# A minibinder against small ribosomal subunit protein bS6

The starting design is an 86-residue helical minibinder that lies across the strands and adjoining loops of small ribosomal subunit protein bS6 from Candidatus Desantisbacteria.

Target: MLRNYECVLVLDVVATDEEKEGIIQKIKEMLIQNQGEIEKVEEWGKRALAYSIKKKNEGNYLWLALKGNPELVKDMESYLKLNERILRHLILTRKVPAKIKIQKVKPKEMSANEQR

Starting design: GFEEYLRALYNFFGVEELKEFAKSKYPDLSDSQIDRLVEGTLRKFARILEKNPENPGKALYAAGINTNPEIVEREFEKERDRILNQ

Predicted structure:
């Protein structure tokens, strides 16, 4: 059903703050259509790249924690691949520990929703 | 799983750009040796992802692999030595 993902984006440093927010908003819209959400956005900032990517030597890094259907990855990759401001992307499944109460009462939200 | 991680890394690093980088550092290696170098190096990176399943991409970034050419070159050099030394 819903799964936990992380997404690392490497943006061209020429991308404006408006373009960056537009990318985040587009991802949010795709998540809503896939019954998901953005749980967290971290801006890691501008960094040198280890080697040139599309003749660029710097990238602006974003990290997102996401929740969504497995179909989400396919839709996101199609969008991210076509966006000229996105130099690279990495979408990976995350294993988030289930929240377990001390007295072994039923887990609230995690384990049932993480099973298929 | 590991194969999923490896596939994602091939895409993320851009295997052709990574091969070009490797060729620039080791012009005397054959194309097949460059392919083995890149694959072996990406397999090492995939193991980092495996060992950090809660936030694998953060762990990769924290290792400096994407942002520090010296780290990529060091891993390339180790893999090259392995290929050439049996």
């Amino acid at each position: 059903m819903l799964r936990n993902y992380e997404c690392v984006l490497v943006l061209d440093v020429v991308a404006t703050d408006e373009e960056k927010e537009g990318i985040i908003q587009k991802i949010k819209e795709m998540l809503i259509q896939n019954q998901g959400e953005i749980e967290k956005v971290e801006e890691w900032g501008k960094r040198a790249l280890a080697y040139s990517i599309k003749k660029k030597n710097e990238g602006n890094y974003l990290w997102l924690a996401l929740k969504g259907n497995p179909e989400l990855v396919k839709d996101m990759e199609s969008y991210l691949k076509l966006n000229e401001r996105i130099l690279r992307h990495l979408i990976l499944t995350r294993k988030v520990p289930a929240k377990i109460k001390i007295q072994k009462v039923k887990p609230k939200e995690m384990s049932a929703n993480e099973q298929r | 799983g590991f194969e999923e991680y490896l596939r994602a890394l091939y895409n993320f690093f851009g295997v052709e750009e990574l091969k070009e980088f490797a060729k620039s550092k080791y012009p005397d290696l054959s194309d097949s040796q460059i392919d083995r170098l890149v694959e072996g190096t990406l397999r090492k990176f995939a193991r980092i992802l495996e060992k950090n399943p809660e936030n694998p991409g953060k762990a990769l970034y924290a290792a400096g692999i994407n942002t520090n050419p010296e780290i990529v070159e060091r891993e390339f050099e180790k893999e090259r030595d392995r290929i050439l030394n049996q």

Binder helix 1 sets Phe12 against target Val10, Arg88, His89 and Leu90, while binder Phe13, Glu17, Leu18 and Phe21 gather around target Tyr51. Helix 4 crosses the strands, and its flanking loops reach target Lys95 and Ala50. All structures here, and every gain, loss or neutral effect, are computational estimates rather than measurements. Each mutant is built on and compared with the baseline, the best design up to that point.

## Helices 3 and 4

In a word, the predicted effect of N55S, K58S and Y61F together is neutral, and the baseline stays. Binder Ser55 loses the hydrogen bond to target Arg94, and Ser58 loses the salt bridge to target Glu42 and contact with Trp63. Binder Phe61 still meets target Trp44, Arg47 and Tyr61, but no longer hydrogen-bonds to the arginine. These losses may be cheap, or offset by a new bond from binder Asn66 to target Tyr61.

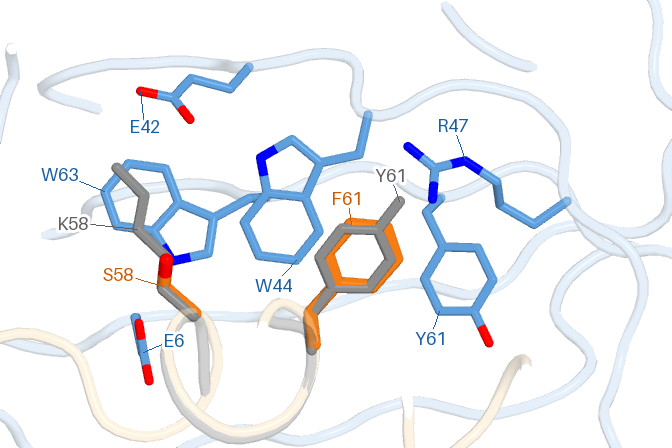
Y61F and K58S near target Glu42, Trp44, Arg47, Tyr61 and Trp63, with old side chains gray, new ones orange and target residues blue. Here and below, any dashes link polar atoms that lie close in one sampled model; only those that persist from model to model count as bonds in the text.

Where K51E is made, predicted affinity is preserved, and the substitution is not kept. Neither charge at this helix 3 position touches the target steadily, although binder Tyr5 gains a hydrogen bond to the backbone of target Thr93.

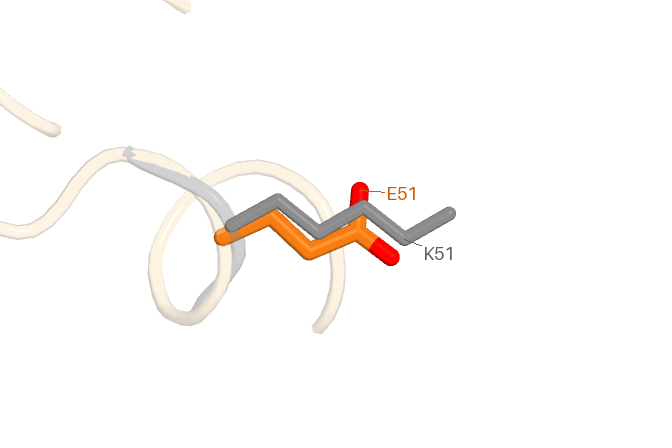
K51E, with no target residue close enough to draw.

The K44A mutant is a better predicted binder than the baseline and replaces it. Neither lysine nor alanine at this helix 3 site holds a target contact, so the contacts do not explain the gain.

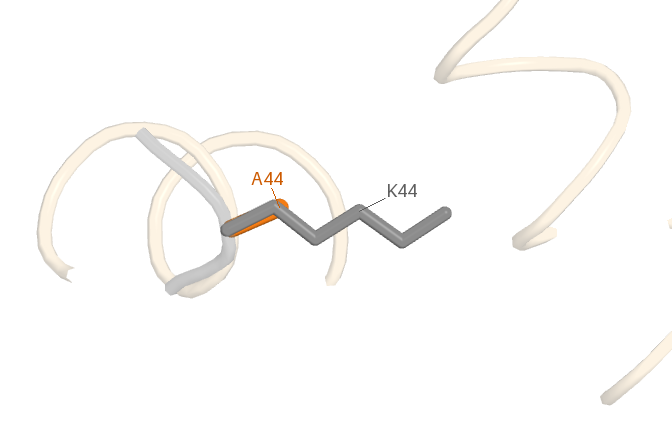
K44A, with no target residue within drawing range.

## Helices 1 and 2 and the loops flanking helix 4

The set Y5R, L18N and E54K is predicted to underperform the baseline by a wide margin and is discarded. Binder Arg5 trades packing against target Leu92 for hydrogen bonds to Thr93. Polar Asn18 stays beside target Tyr51, but binder Phe21 loses that ring. Binder Lys54 retains the backbone bond to target Arg94. Lost nonpolar packing is a plausible cause, though no substitution is isolated.

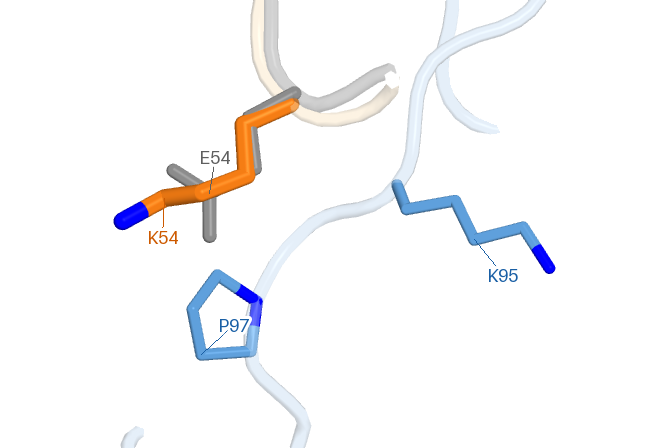
E54K beside target Lys95 and Pro97.

When N55S, N66P and V72I are introduced, modelled binding improves, and all three are carried forward. Binder Pro66 keeps the backbone bond to target Ala50 and may stiffen its loop. The larger Ile72, on helix 5, now reaches target Tyr51, while Ser55 gives up the bond to target Arg94. This mutant alone cannot apportion the credit.

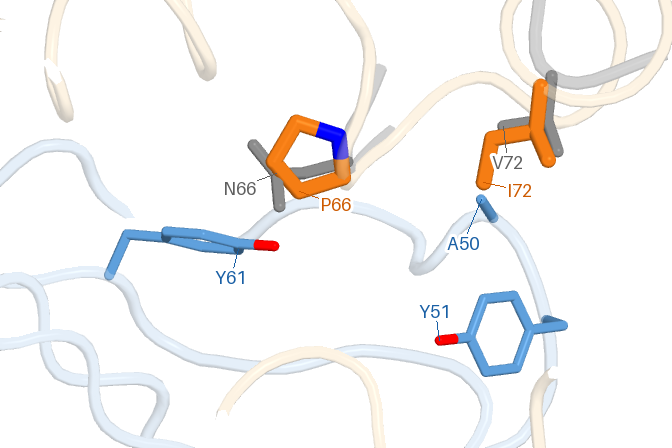
N66P and V72I with target Ala50, Tyr51 and Tyr61.

The short verdict on F13W is far worse predicted binding, so phenylalanine stays. Both residues rest against target Tyr51 and form a backbone hydrogen bond with it. The contacts leave the drop unexplained, but the indole may be too bulky for this helix 1 site.

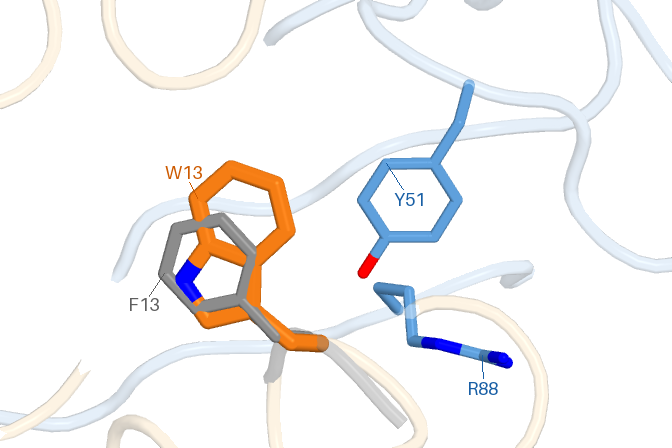
F13W with target Tyr51 and Arg88.

Where L9K, N11S and F13E are made in helix 1, predicted affinity falls steeply, and the set is dropped. Binder Lys9 gains hydrogen bonds to target His89, Ser11 has no lasting contact, and Glu13 abandons target Tyr51. Binder Phe12 also loses its packing against target Val10 and Arg88. Charges in place of hydrophobic side chains probably unsettle this face of the helix.

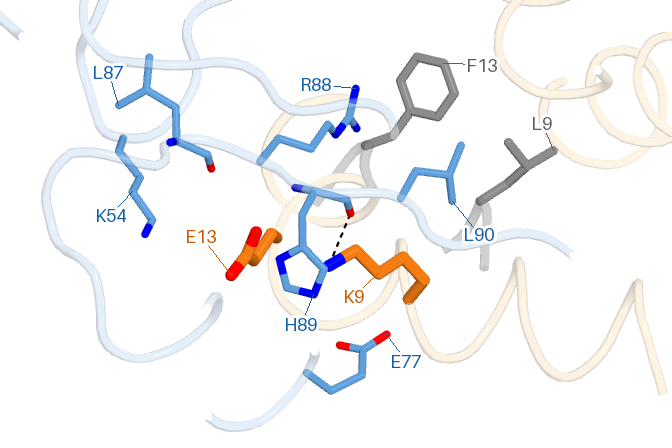
F13E and L9K near target Leu87, Arg88, His89 and Leu90, with the old binder overlaid on the new pose.

The G57R, K58Y and T67V mutant is a far worse predicted binder and is set aside. Binder Arg57 takes over the salt bridge to target Glu42 but lies near the like charge of target Lys40, and binder Tyr58 disengages. Val67 keeps the threonine's packing, while binder Tyr61 loses target Arg47. A long side chain replacing glycine may shift helix 4, though that change is not tested alone.

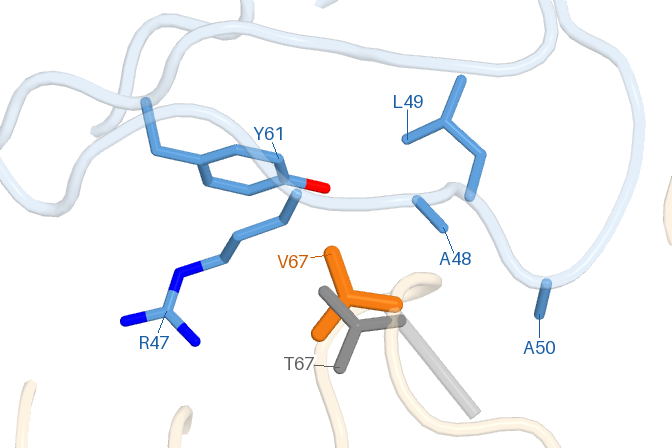
T67V with target Arg47, Ala48, Leu49, Ala50 and Tyr61.

## Around target Tyr51, Arg88 and Thr93

Set against the baseline, E17D matches it in predicted binding and is not adopted. The shorter acid on helix 2 still touches target Tyr51 and pairs with target Arg88, suggesting that either length serves.

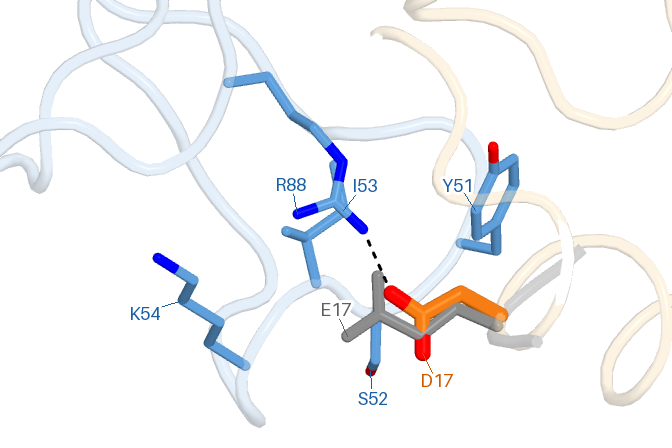
E17D with target Tyr51, Ile53 and Arg88.

When E4N is introduced into helix 1, computed binding is essentially unchanged, and the baseline stands. The glutamate only grazes target Thr93, and asparagine makes no stable contact, so there seems little to lose.

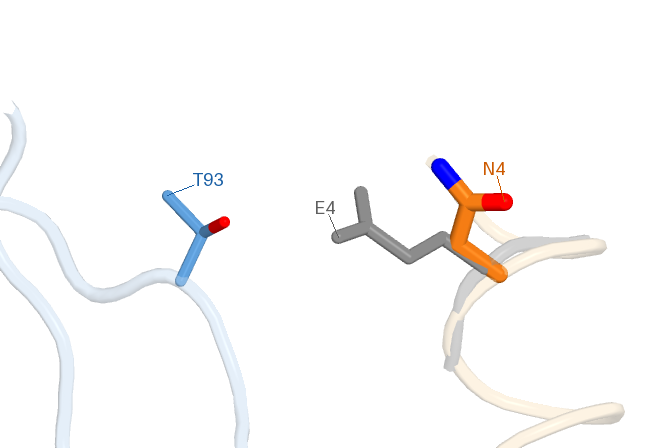
E4N beside target Thr93.

For F13L, the prediction in a word is better, and leucine joins the baseline. It keeps the backbone bond to target Tyr51 without packing against the ring. Binder Phe12 regains target Val8, binder Asn11 forms a backbone bond with target Arg88, and binder Pro66 shifts from target Tyr61 to Tyr51. A smaller hydrophobic residue may let its neighbours settle, consistent with the poor showing of tryptophan.

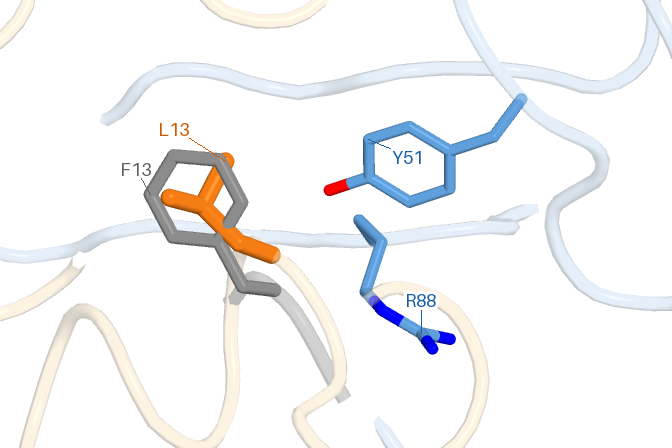
F13L with target Tyr51 and Arg88.

Where the reversion P66N is made, predicted affinity drops, so proline stays. Asparagine keeps the backbone bond to target Ala50 and adds a hydrogen bond to target Tyr61, but loses contact with target Tyr51. Binder Leu49 also leaves target Leu92. This isolates a benefit of proline, plausibly from nonpolar packing and a more rigid loop.

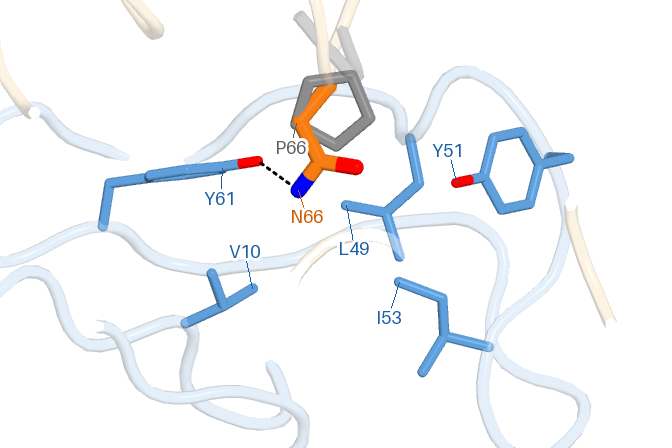
P66N with target Leu49, Tyr51 and Tyr61.

## The loop before helix 4 and the target's strands

The S55K mutant is predicted to bind as well as the baseline, which is retained. Serine only brushes the target, whereas lysine lies against target Trp63, and binder Lys58 gains a backbone bond to target Glu6. These additions bring no evident advantage.

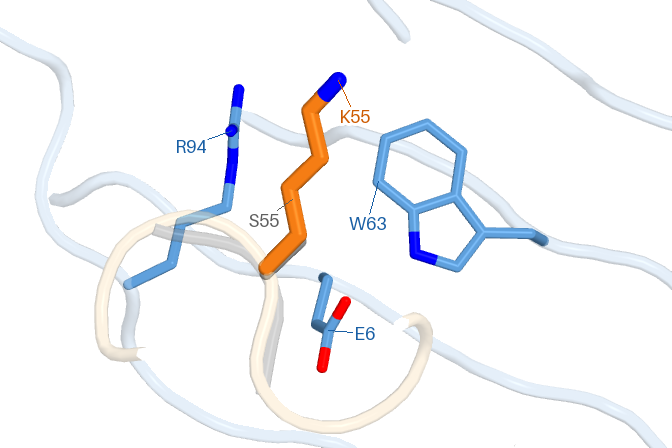
S55K with target Glu6, Trp63 and Arg94.

S55A matches the baseline in predicted binding and is not kept. Alanine makes only glancing contact with target Glu6 and Trp63, suggesting that this loop position needs neither a hydroxyl nor a long side chain.

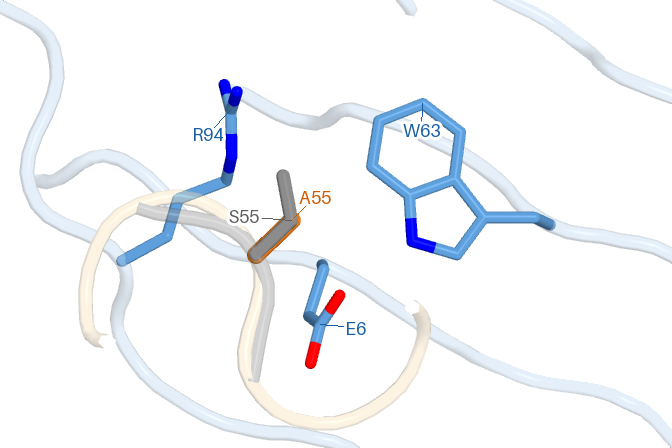
S55A with target Glu6, Trp63 and Arg94.

When F12G, E17K and P66A are introduced, modelled binding is greatly weakened, and none is kept. Glycine removes the ring covering target Val8, Val10 and Leu90, leaving a backbone bond to target His89. Binder Lys17 forfeits the salt bridge to target Arg88, and Ala66 loses target Tyr51. Uncovering the hydrophobic patch is probably costly, but any of the three could contribute.

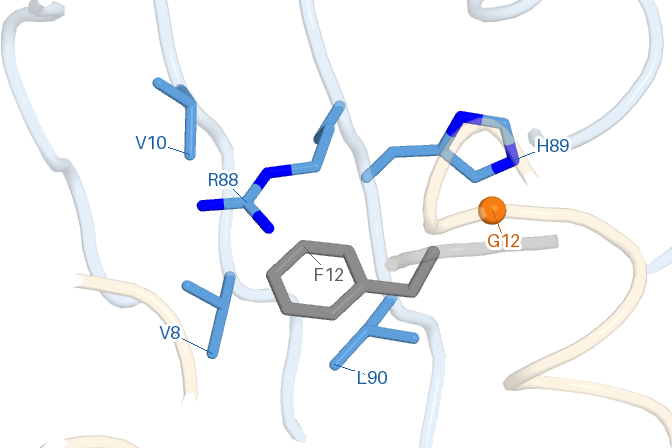
F12G with target Val8, Val10, Arg88, His89 and Leu90.

E54F is best summed up as neutral in the predictions, and glutamate stays. Phenylalanine spreads along target Lys95, Val96 and Pro97 while keeping the backbone bond to target Arg94. More contact with this peripheral stretch appears to add little.

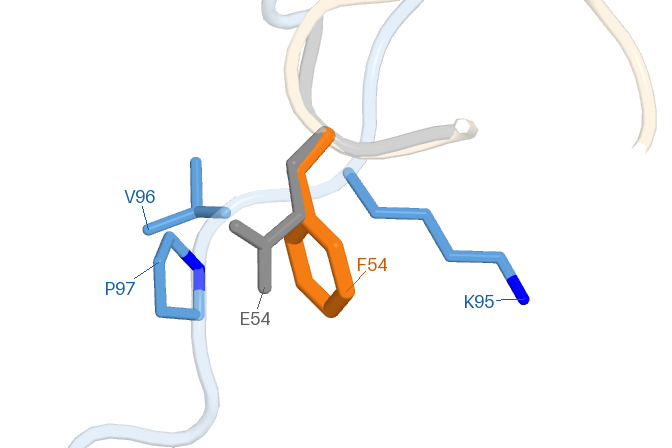
E54F with target Lys95, Val96 and Pro97.

## Helices 2 and 4 against the target's aromatic residues

Where G14S, L18A and E54D are made, predicted affinity falls sharply, and the baseline is unchanged. Binder Ser14, in a loop, hydrogen-bonds to target Arg88, while binder Phe12 loses its backbone bond to that residue. Ala18 offers target Tyr51 less surface, and binder Asp54 keeps the glutamate's contacts. Losing glycine's flexibility or leucine's bulk could explain the fall.

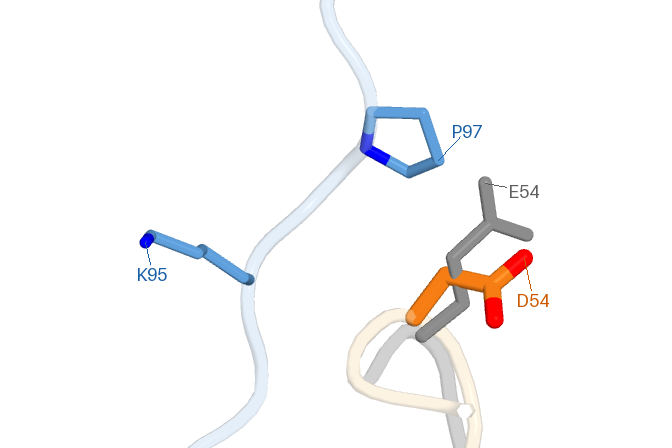
E54D beside target Lys95 and Pro97.

The L13I, L18Q and F21H mutant is a much worse predicted binder and is discarded. Binder Ile13 keeps the backbone bond to target Tyr51, and binder Gln18 and His21 still touch the ring, but Ile72 no longer does. More polar surroundings probably suit the tyrosine less well, although isoleucine's branching may also matter.

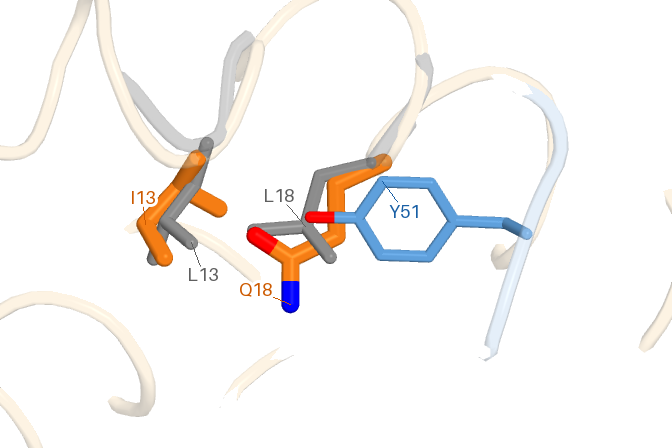
L13I and L18Q around target Tyr51.

K58F stands level with the baseline in predicted binding and is not adopted. Phenylalanine on helix 4 keeps contact with target Trp44 but loses target Trp63 and the salt bridge to Glu42. As the mutant containing K58S also suggests, that ion pair seems dispensable.

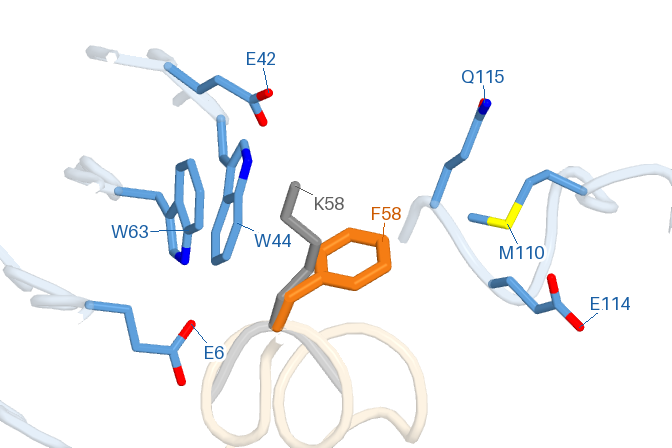
K58F with target Glu6, Glu42, Trp44 and Trp63.

## The whole interface

The best design carries F13L, K44A, N55S, N66P and V72I. It is predicted to bind far better than the starting design, and its interface is modelled with confidence.

Final design: GFEEYLRALYNFLGVEELKEFAKSKYPDLSDSQIDRLVEGTLRAFARILEKNPESPGKALYAAGIPTNPEIIEREFEKERDRILNQ

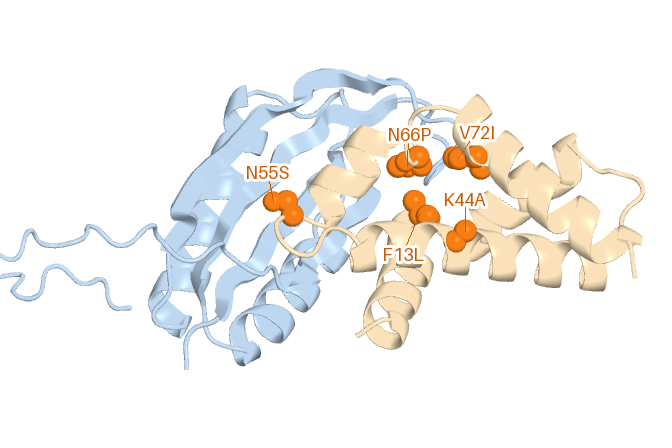
The final complex, with the target pale blue, the binder pale orange and side chains that differ from the start as orange spheres.

The predictions favor a binder that covers two hydrophobic sites. Binder Phe12 lays an aromatic ring over target Val8, Val10 and Leu90, and binder Leu18, Phe21, Pro66 and Ile72 surround target Tyr51. Single substitutions support proline over asparagine at binder position 66, and leucine over larger aromatics at 13. Either acid at 17 pairs with target Arg88. Binder Tyr5 against target Leu92, with Gly57 and an aromatic residue at 61 on helix 4, extends the footprint, though these are tested only in combinations. Alanine is favored over lysine at binder position 44 despite having no steady contact.

Binder positions 4, 51, 54, 55 and 58 tolerate the single substitutions tried, without predicted gain. The predictions disfavor tryptophan at 13, along with combinations that remove the ring at 12, put charges at 9 and 13, enlarge Gly57, or make the residues around target Tyr51 more polar. In these mutants, added hydrogen bonds do not appear to make up for lost hydrophobic fit.